# Fitting a helical minibinder to an Onchocerca HEAT-domain protein

An arginine marks one end of a largely hydrophobic helical surface on the target, a CNOT1_HEAT domain-containing protein from Onchocerca. It offers a partner a charged tip, a long nonpolar stem and a backbone able to hydrogen bond.

Target sequence, possibly one domain of the protein: MQHSKLTGQNRAFVLSTVNRVLEHNQTPQDLDEQQALLIINLATQEMTLSKENDDWPQAACNVLVTLAKRSRFVGHVMEALLQKFPPGQISSPHRYIILTLANVAEHNAVGFVPFLTDILSRAISVLPHIKTDFYRYAWAHALRAFCESVREYVSASAMTKTENDKNGSGDNHIEDEQVKS

Starting minibinder, 74 residues: DEEEEEEEEDNILLIKILVKLAKLEKIVEKNGKGKKFLSSVIRKLKELIMKFIESSDNSEKFDEILDKMLKEAD

The predicted pose of the binder on its target:
């Protein structure tokens, strides 16, 4: 009992310290992919082992979101979160998985939206089974964040296309993804 | 009462988001890049939001509010 309580406080302190270092680092090579993967796996594991009132799940969420702001790491963060939200389940993932997905959507829509089809497909089997107001509010927040992220993604894609169009003057481009040739 | 009012406000906000998604879907259809992917995402979002609202106590007014807001958006 003493051990688990002290461990929780230490984990929150460590995760908060890691997040502060990540936020203040200015060099692109301050964190390589192996270090990022270690931090992502630690934060995701700590998040899902927590109880709802513990401090370290929020600290873990903050670390994951800070990493997800970087294009190099958002894919790894999303994959780790989705491993905690497997397809085919009827029970909701841990509340902090939902909240972290929402926060990634809010802070990096461009990196987040490519994963959204998978998230929504998994969510369709969960929504009929959400019963508590606590989880309903979390999902309402997440759905709003997901929608805003799509709006931002479309806006960012339009700006990129406009710049390319001025240079290239071509336009028939989205079908390239479908044809894959 | 306060919990009921908060859920009703959340549903109203989600309905407004459905209207924004309908407008966004039209924009995506015009712009072309990622069109099929983005249309699929928007359609799934609309489906999920409608199912989420329908599971609440306010579902009986859902279609009326949505239709009114879509007309005002046009």
């Amino acid at each position: 009992m003493q051990h688990s309580k002290l461990t929780g406080q230490n984990r929150a302190f460590v995760l908060s310290t890691v997040n502060r270092v990540l936020e203040h680092n200015q060099t692109p090579q301050d964190l390589d992919e192996q270090q990022a993967l270690l931090i992502i796996n630690l934060a995701t594991q700590e998040m899902t082992l927590s109880k709802e009132n513990d401090d370290w799940p929020q600290a873990a969420c903050n670390v994951l979101v800070t990493l997800a702001k970087r294009s190099r790491f958002v894919g790894h963060v999303m994959e780790a979160l989705l491993q905690k939200f497997p397809p085919g389940q009827i029970s909701s993932p841990h509340r902090y998985i939902i909240l972290t997905l929402a926060n990634v959507a809010e802070h990096n829509a461009v990196g987040f939206v490519p994963f959204l089809t998978d998230i929504l497909s998994r969510a369709i089997s969960v929504l009929p089974h959400i019963k508590t107001d606590f989880y309903r509010y979390a999902w309402a927040h997440a759905l709003r964040a997901f929608c805003e992220s799509v709006r931002e993604y479309v806006s960012a894609s339009a700006m990129t296309k406009t710049e390319n169009d001025k240079n290239g003057s071509g336009d028939n481009h989205i079908e390239d993804e479908q044809v894959k040739s | 009462d306060e919990e009921e009012e908060e859920e009703e406000e959340d549903n109203i906000l989600l309905i407004k988001i459905l209207v924004k998604l309908a407008k966004l879907e039209k924009i995506v259809e015009k712009n072309g890049k990622g069109k099929k992917f983005l249309s699929s995402v928007i359609r799934k979002l609309k489906e999920l939001i409608m199912k989420f609202i329908e599971s609440s106590d306010n579902s009986e007014k859902f279609d009326e509010i949505l239709d009114k807001m879509l007309k005002e958006a046009d």

That arginine is R136. At the start, binder E7 forms a salt bridge with it and binder F52 nestles alongside, while binder helices 1 and 2 stretch toward the target's Y153 and V154. Every residue named here with a number above 100 belongs to the target, and the rest to the binder.

All structures and effects on binding come from computed modelling and scoring of the interface, not from experiment. Each variant is compared with the baseline, the best design so far.

## The connecting loop and helix 1

The first variant, K33->G, is predicted to impair binding severely. K33, in the loop after helix 1, only grazes the target's I174, yet with glycine the binder cannot be placed reliably. So slight a contact does not explain the loss; a more flexible loop may hold the helices less firmly.

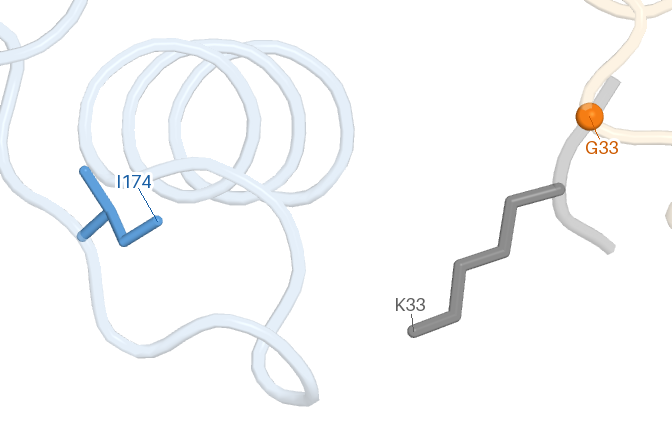
K33->G beside target I174, with the old side chain gray, the new one orange and target residues blue. The close-ups each come from a single predicted structure, whose polar contacts are dashed; the discussion ignores those that don't recur across predictions.

With I17->T, the modelled interface improves. Isoleucine, midway along helix 1, rests against the target's R144 and C147, whereas threonine keeps only C147. A backbone hydrogen bond from binder N31 to target K161 also disappears. Lost contacts do not explain a gain, though a smaller, more polar residue may be easier to accommodate beside a charged arginine. T17 joins the baseline.

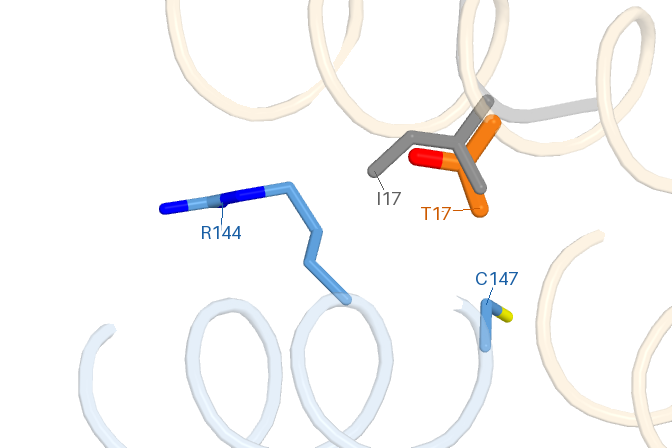
I17->T with target R144 and C147.

## The hydrophobic face and its charged edge

Together, E3->D, E7->D, K33->M and I49->M come out behind in the prediction. The shorter acids on helix 1 preserve both the like-charge approach of position 3 to target D133 and the salt bridge from position 7 to R136. M33 reaches S157 and A158, and M49 on helix 2 adds C147 to its contact with L143. Broader contact is evidently not enough, and no single change can be blamed.

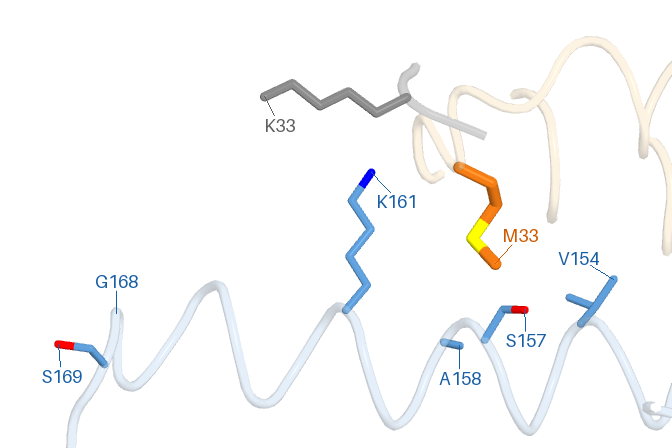
K33->M near target V154, S157, A158 and K161.

The combination E3->L, K35->Q and L45->V is computed to be strongly unfavorable, leaving no dependable binding arrangement. In the baseline, E3 lies against target D133, K35 has no lasting partner, and L45 sits among L120, F146 and C147. Valine's shorter reach could leave a gap beneath the middle of helix 2, and its branching suits helices poorly, but this variant does not isolate it.

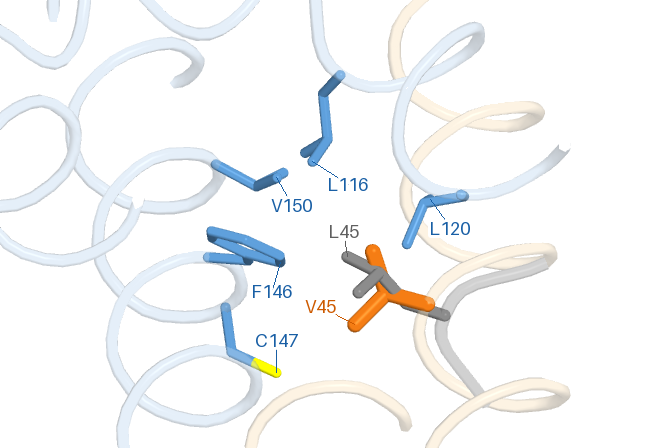
L45->V among target L116, L120, F146, C147 and V150.

The modelled interface deteriorates with D10->M, F37->I and L48->I. M10 keeps target A140 and adds Y137. On helix 2, I37 gives up the ring's contacts with V113 and P114 and merely brushes T117, while I48 trades A123 for L143. Both helix 2 changes conserve hydrophobicity but alter shape, which may matter, although their effects cannot be separated from that of M10.

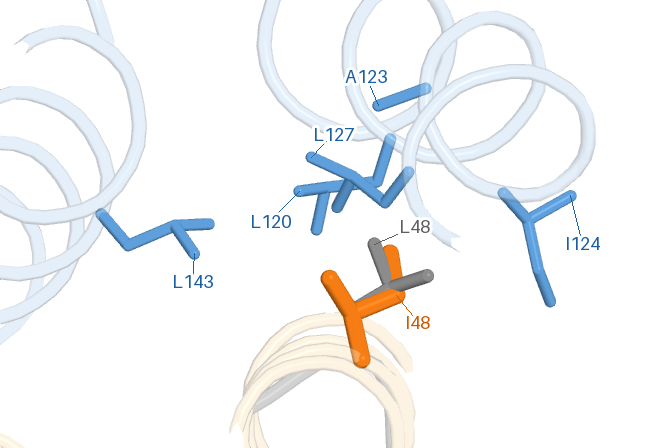
L48->I with target L120, A123, I124, L127 and L143.

A variant carrying E3->S, L14->I and L24->Y is far inferior by the score. S3 leaves target D133, and I14 retains A140 and R144. Near the end of helix 1, Y24 holds R151 and V154 but loses V150. A plausible reading is that the long, flat ring cannot settle where leucine does, though the other changes may contribute.

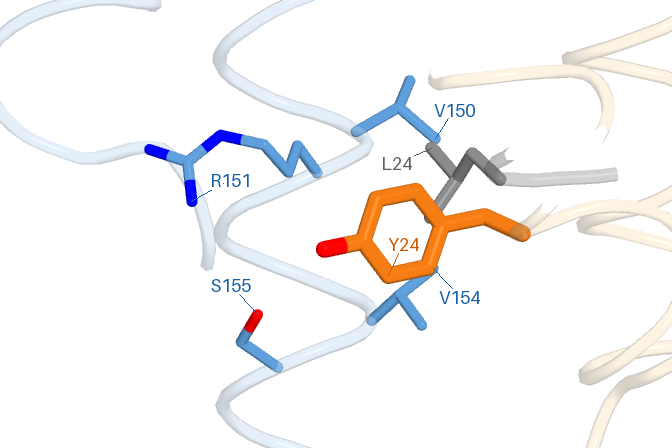
L24->Y beside target V150, R151, V154 and S155.

E7->Y leaves predicted binding about the same. Tyrosine makes no lasting contact, so the salt bridge to target R136 and the like-charge approach to D133 vanish together. The lost attraction and repulsion may roughly cancel. The baseline still carries only I17->T.

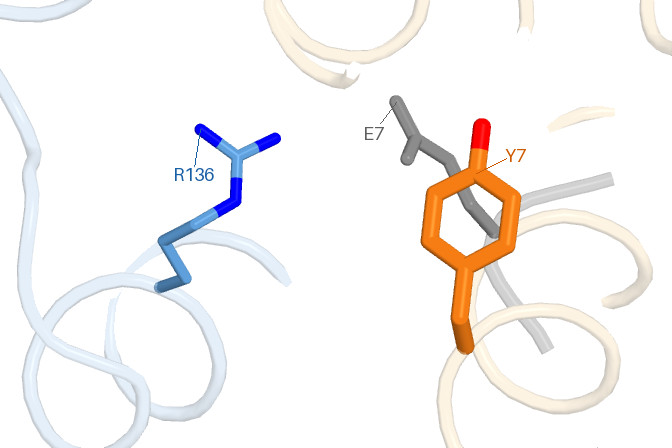
E7->Y with target R136.

## Helix 2 and the pocket beside R136

V41->I, E47->K, L48->A and M69->E jointly come out ahead in the prediction. I41 keeps target L116, and K47 newly leans on I124, presumably through its nonpolar stem. A48 only skims the patch around L120, I124 and L127 that leucine covered, and position 69 on helix 3 stays out of contact.

Elsewhere, binder E7 settles against R136 and away from D133, F37 gains Y153 and K44 gains T117, while I42 loses V150. Less bulk at position 48 may let the helix reseat, but the credit belongs to the set, and all four changes enter the baseline.

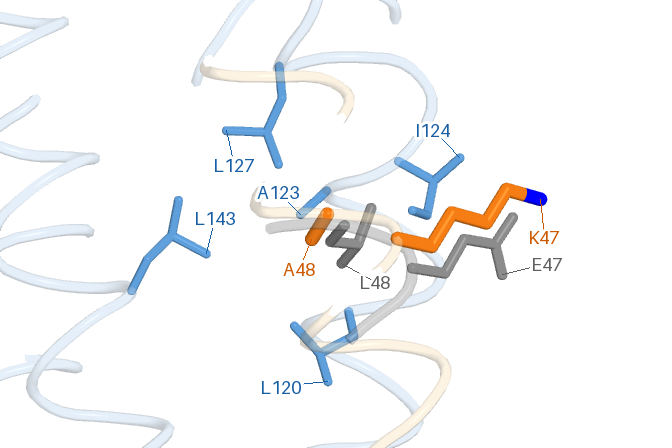
L48->A and E47->K with target L120, A123, I124, L127 and L143.

Introducing I27->W, K33->V and F52->E is predicted to impair binding greatly, and no trustworthy placement emerges. Beforehand, I27 has no regular partner and K33 lies against target K161. F52 occupies a pocket formed by L127, I130, R136, W139, A140 and L143. Burying a carboxylate in this mostly nonpolar space is the likeliest cost, despite the nearby arginine, though it is not tested alone.

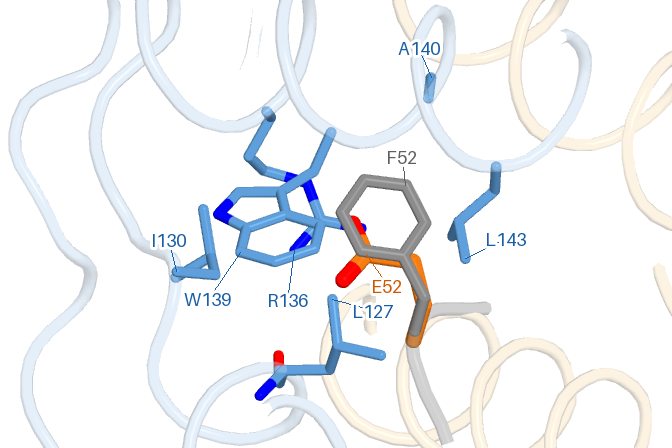
F52->E, laid onto the earlier design's pose, with target L127, I130, R136, W139, A140 and L143.

E3->Q, E7->H and G32->M come out level with the baseline. Q3 removes a like charge beside target D133. H7 exchanges the R136 salt bridge for a hydrogen bond to D133 while resting on R136 and Y137. In the loop, M32 reaches V154 as binder L38 loses it, and I42 regains V150. These trades appear to balance and are not kept.

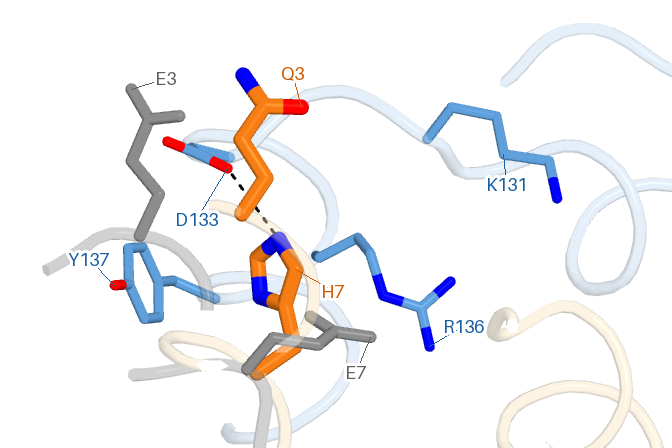
E7->H and E3->Q near target K131, D133, R136 and Y137.

On its own, F52->H is computed to be roughly neutral. Histidine loses target I130, W139 and A140 but keeps L127, R136 and L143, and adds a hydrogen bond to the backbone of R136. Binder K44 also gains I124. The new interactions may offset the reduced packing, suggesting that the pocket accepts some polarity when a partner is available. The baseline keeps F52.

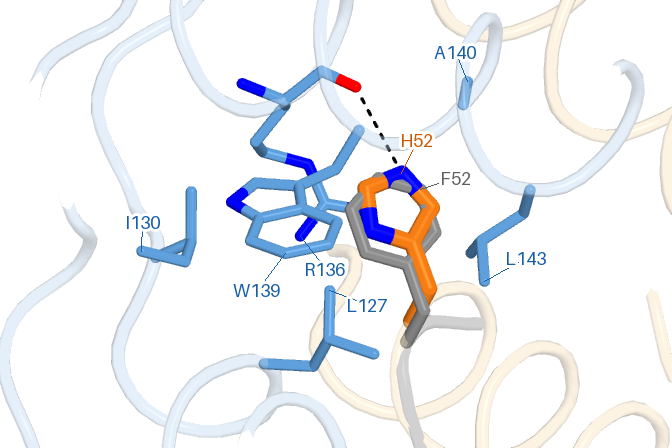
F52->H among target L127, I130, R136, W139, A140 and L143.

## From L120 to the rim at Y153 and V154

L45->I makes little difference to the modelled interface. Either isomer contacts target L120 and F146, so this central position seems to tolerate different branching when hydrophobic volume is preserved.

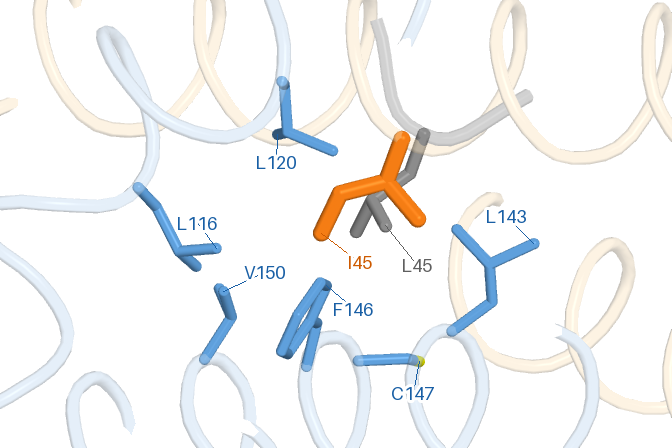
L45->I with target L120, F146 and their neighbors.

The set K33->H, F37->I and S39->Q is about equal to the baseline by the score. H33 leaves the like-charged target K161, I37 loses V113 and Y153, and position 39 remains unengaged. Binder L38 also loses V154. Either the ring at position 37 contributes little here, or relief of repulsion masks its loss.

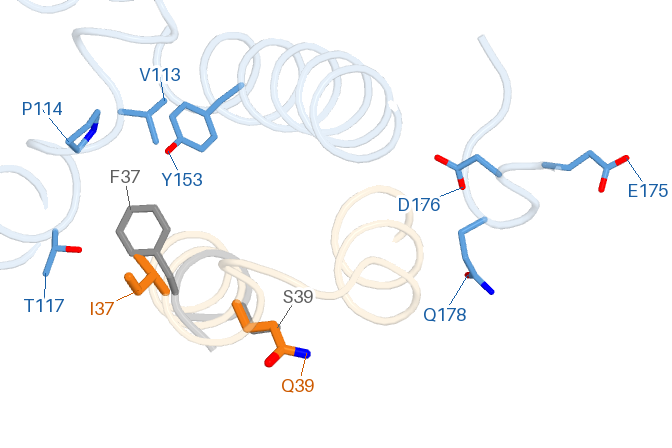
F37->I and S39->Q with target residues including V113, P114, T117 and Y153.

Predicted binding holds steady with K44->L. Leucine lies against target T117 and L120 just as lysine does, implying that this helix 2 contact depends on the carbon chain more than on the charge.

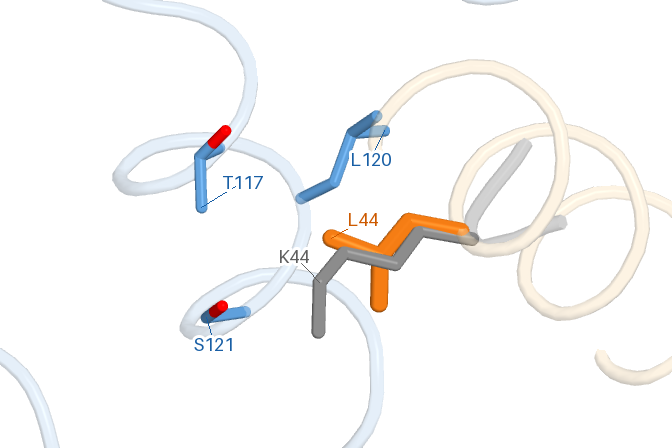
K44->L beside target T117, L120 and S121.

For N31->M, the computed effect is negligible. Asparagine at the end of helix 1 has no persistent contact in this baseline, and methionine only brushes target V154, probably burying too little surface to matter.

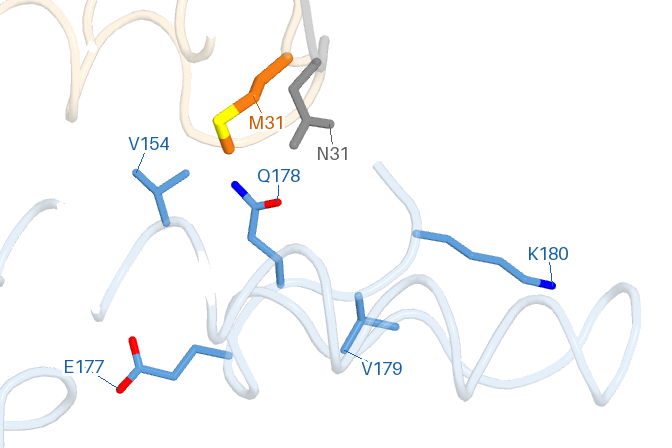
N31->M near target V154 and E177 through K180.

L38->I essentially ties with the baseline in the prediction. Both side chains, early in helix 2, cover target Y153 and V154, consistent with a rim that accepts either shape. None of these neutral variants is carried forward.

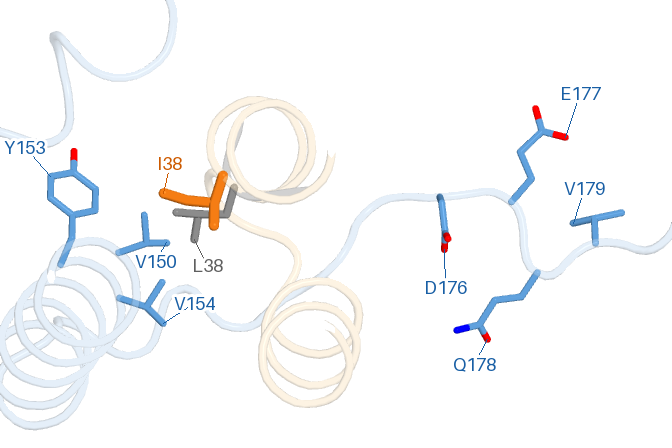
L38->I with target residues including V150, Y153 and V154.

## Around L127 and L143

Combining E6->Q, I49->S and F52->L is predicted to improve binding. Position 6, previously free, now lightly touches target Y137, while S49 largely withdraws from L143. L52 also loses L143 but retains the rest of the pocket and the backbone hydrogen bond to R136.

On helix 1, D10 gains R136 and Y137, L13 gains A140, and E7 loses its salt bridge. Smaller side chains on helix 2 may allow helix 1 to approach more closely, although no change is isolated. All three pass into the baseline.

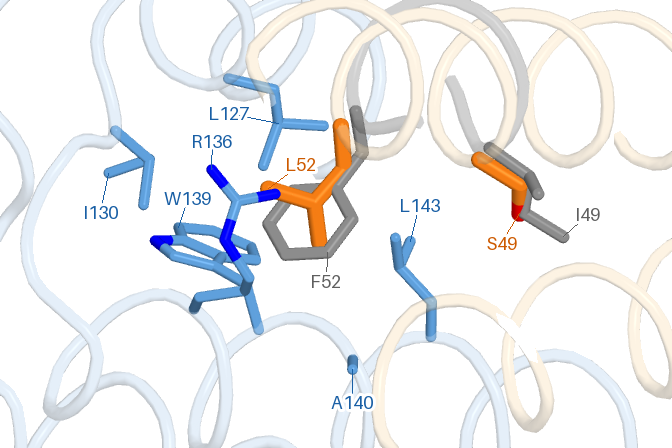
F52->L and I49->S with target L127, I130, R136, W139, A140 and L143.

With E9->A, A48->S and K71->A, the modelled interface deteriorates. Positions 9 and 71 have no stable target contact before or after. S48 presses on L143, where alanine only skimmed the hydrophobic patch, and binder N11 gains a hydrogen bond to R136 as D10 loses contact with it. A hydroxyl in nonpolar surroundings may be costly, though removing the two charges could also affect the binder. The changes are dropped.

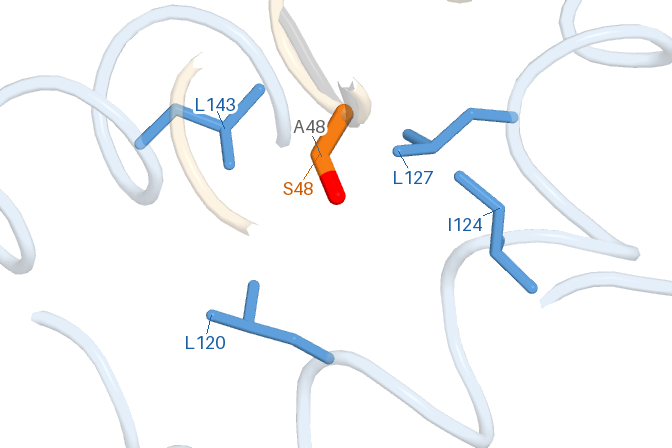
A48->S among target L120, I124, L127 and L143.

## The whole interface

The best design carries E6->Q, I17->T, V41->I, E47->K, L48->A, I49->S, F52->L and M69->E. It comes out far ahead of the start in the prediction, and its interface is modelled with confidence.

Final sequence: DEEEEQEEEDNILLIKTLVKLAKLEKIVEKNGKGKKFLSSIIRKLKKASMKLIESSDNSEKFDEILDKELKEAD

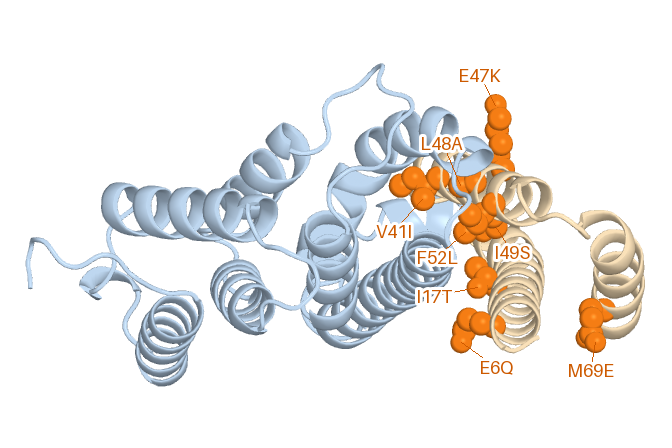
The final complex, with the target pale blue, the binder pale orange and side chains that differ from the start as orange spheres.

The predictions favor a binder that lays medium-sized hydrophobic side chains along this target. On helix 1, L13 and L14 cover A140, L21 meets C147, and L24 meets V150 and V154. On helix 2, L38 rests on Y153, I41 on L116, and L45 on L120 and F146, with isoleucine serving about equally at 38 and 45. Position 52 suits an uncharged residue that fits the pocket beside R136, with leucine in the best combination.

Between these anchors, the predictions favor small residues: threonine at 17, the only gain traced to a single change, and alanine at 48 and serine at 49 within their respective sets. At the edges, binder K44, K47 and K51 supply packing, K20 pairs with target E148, and S55 hydrogen bonds to R136 and the adjoining loop. The salt bridge from position 7 appears dispensable.

The clearest thing to avoid is glycine at loop position 33. With less certainty, because each comes with other changes, the predictions also disfavor glutamate at 52, valine at 45, tyrosine at 24 and serine at 48.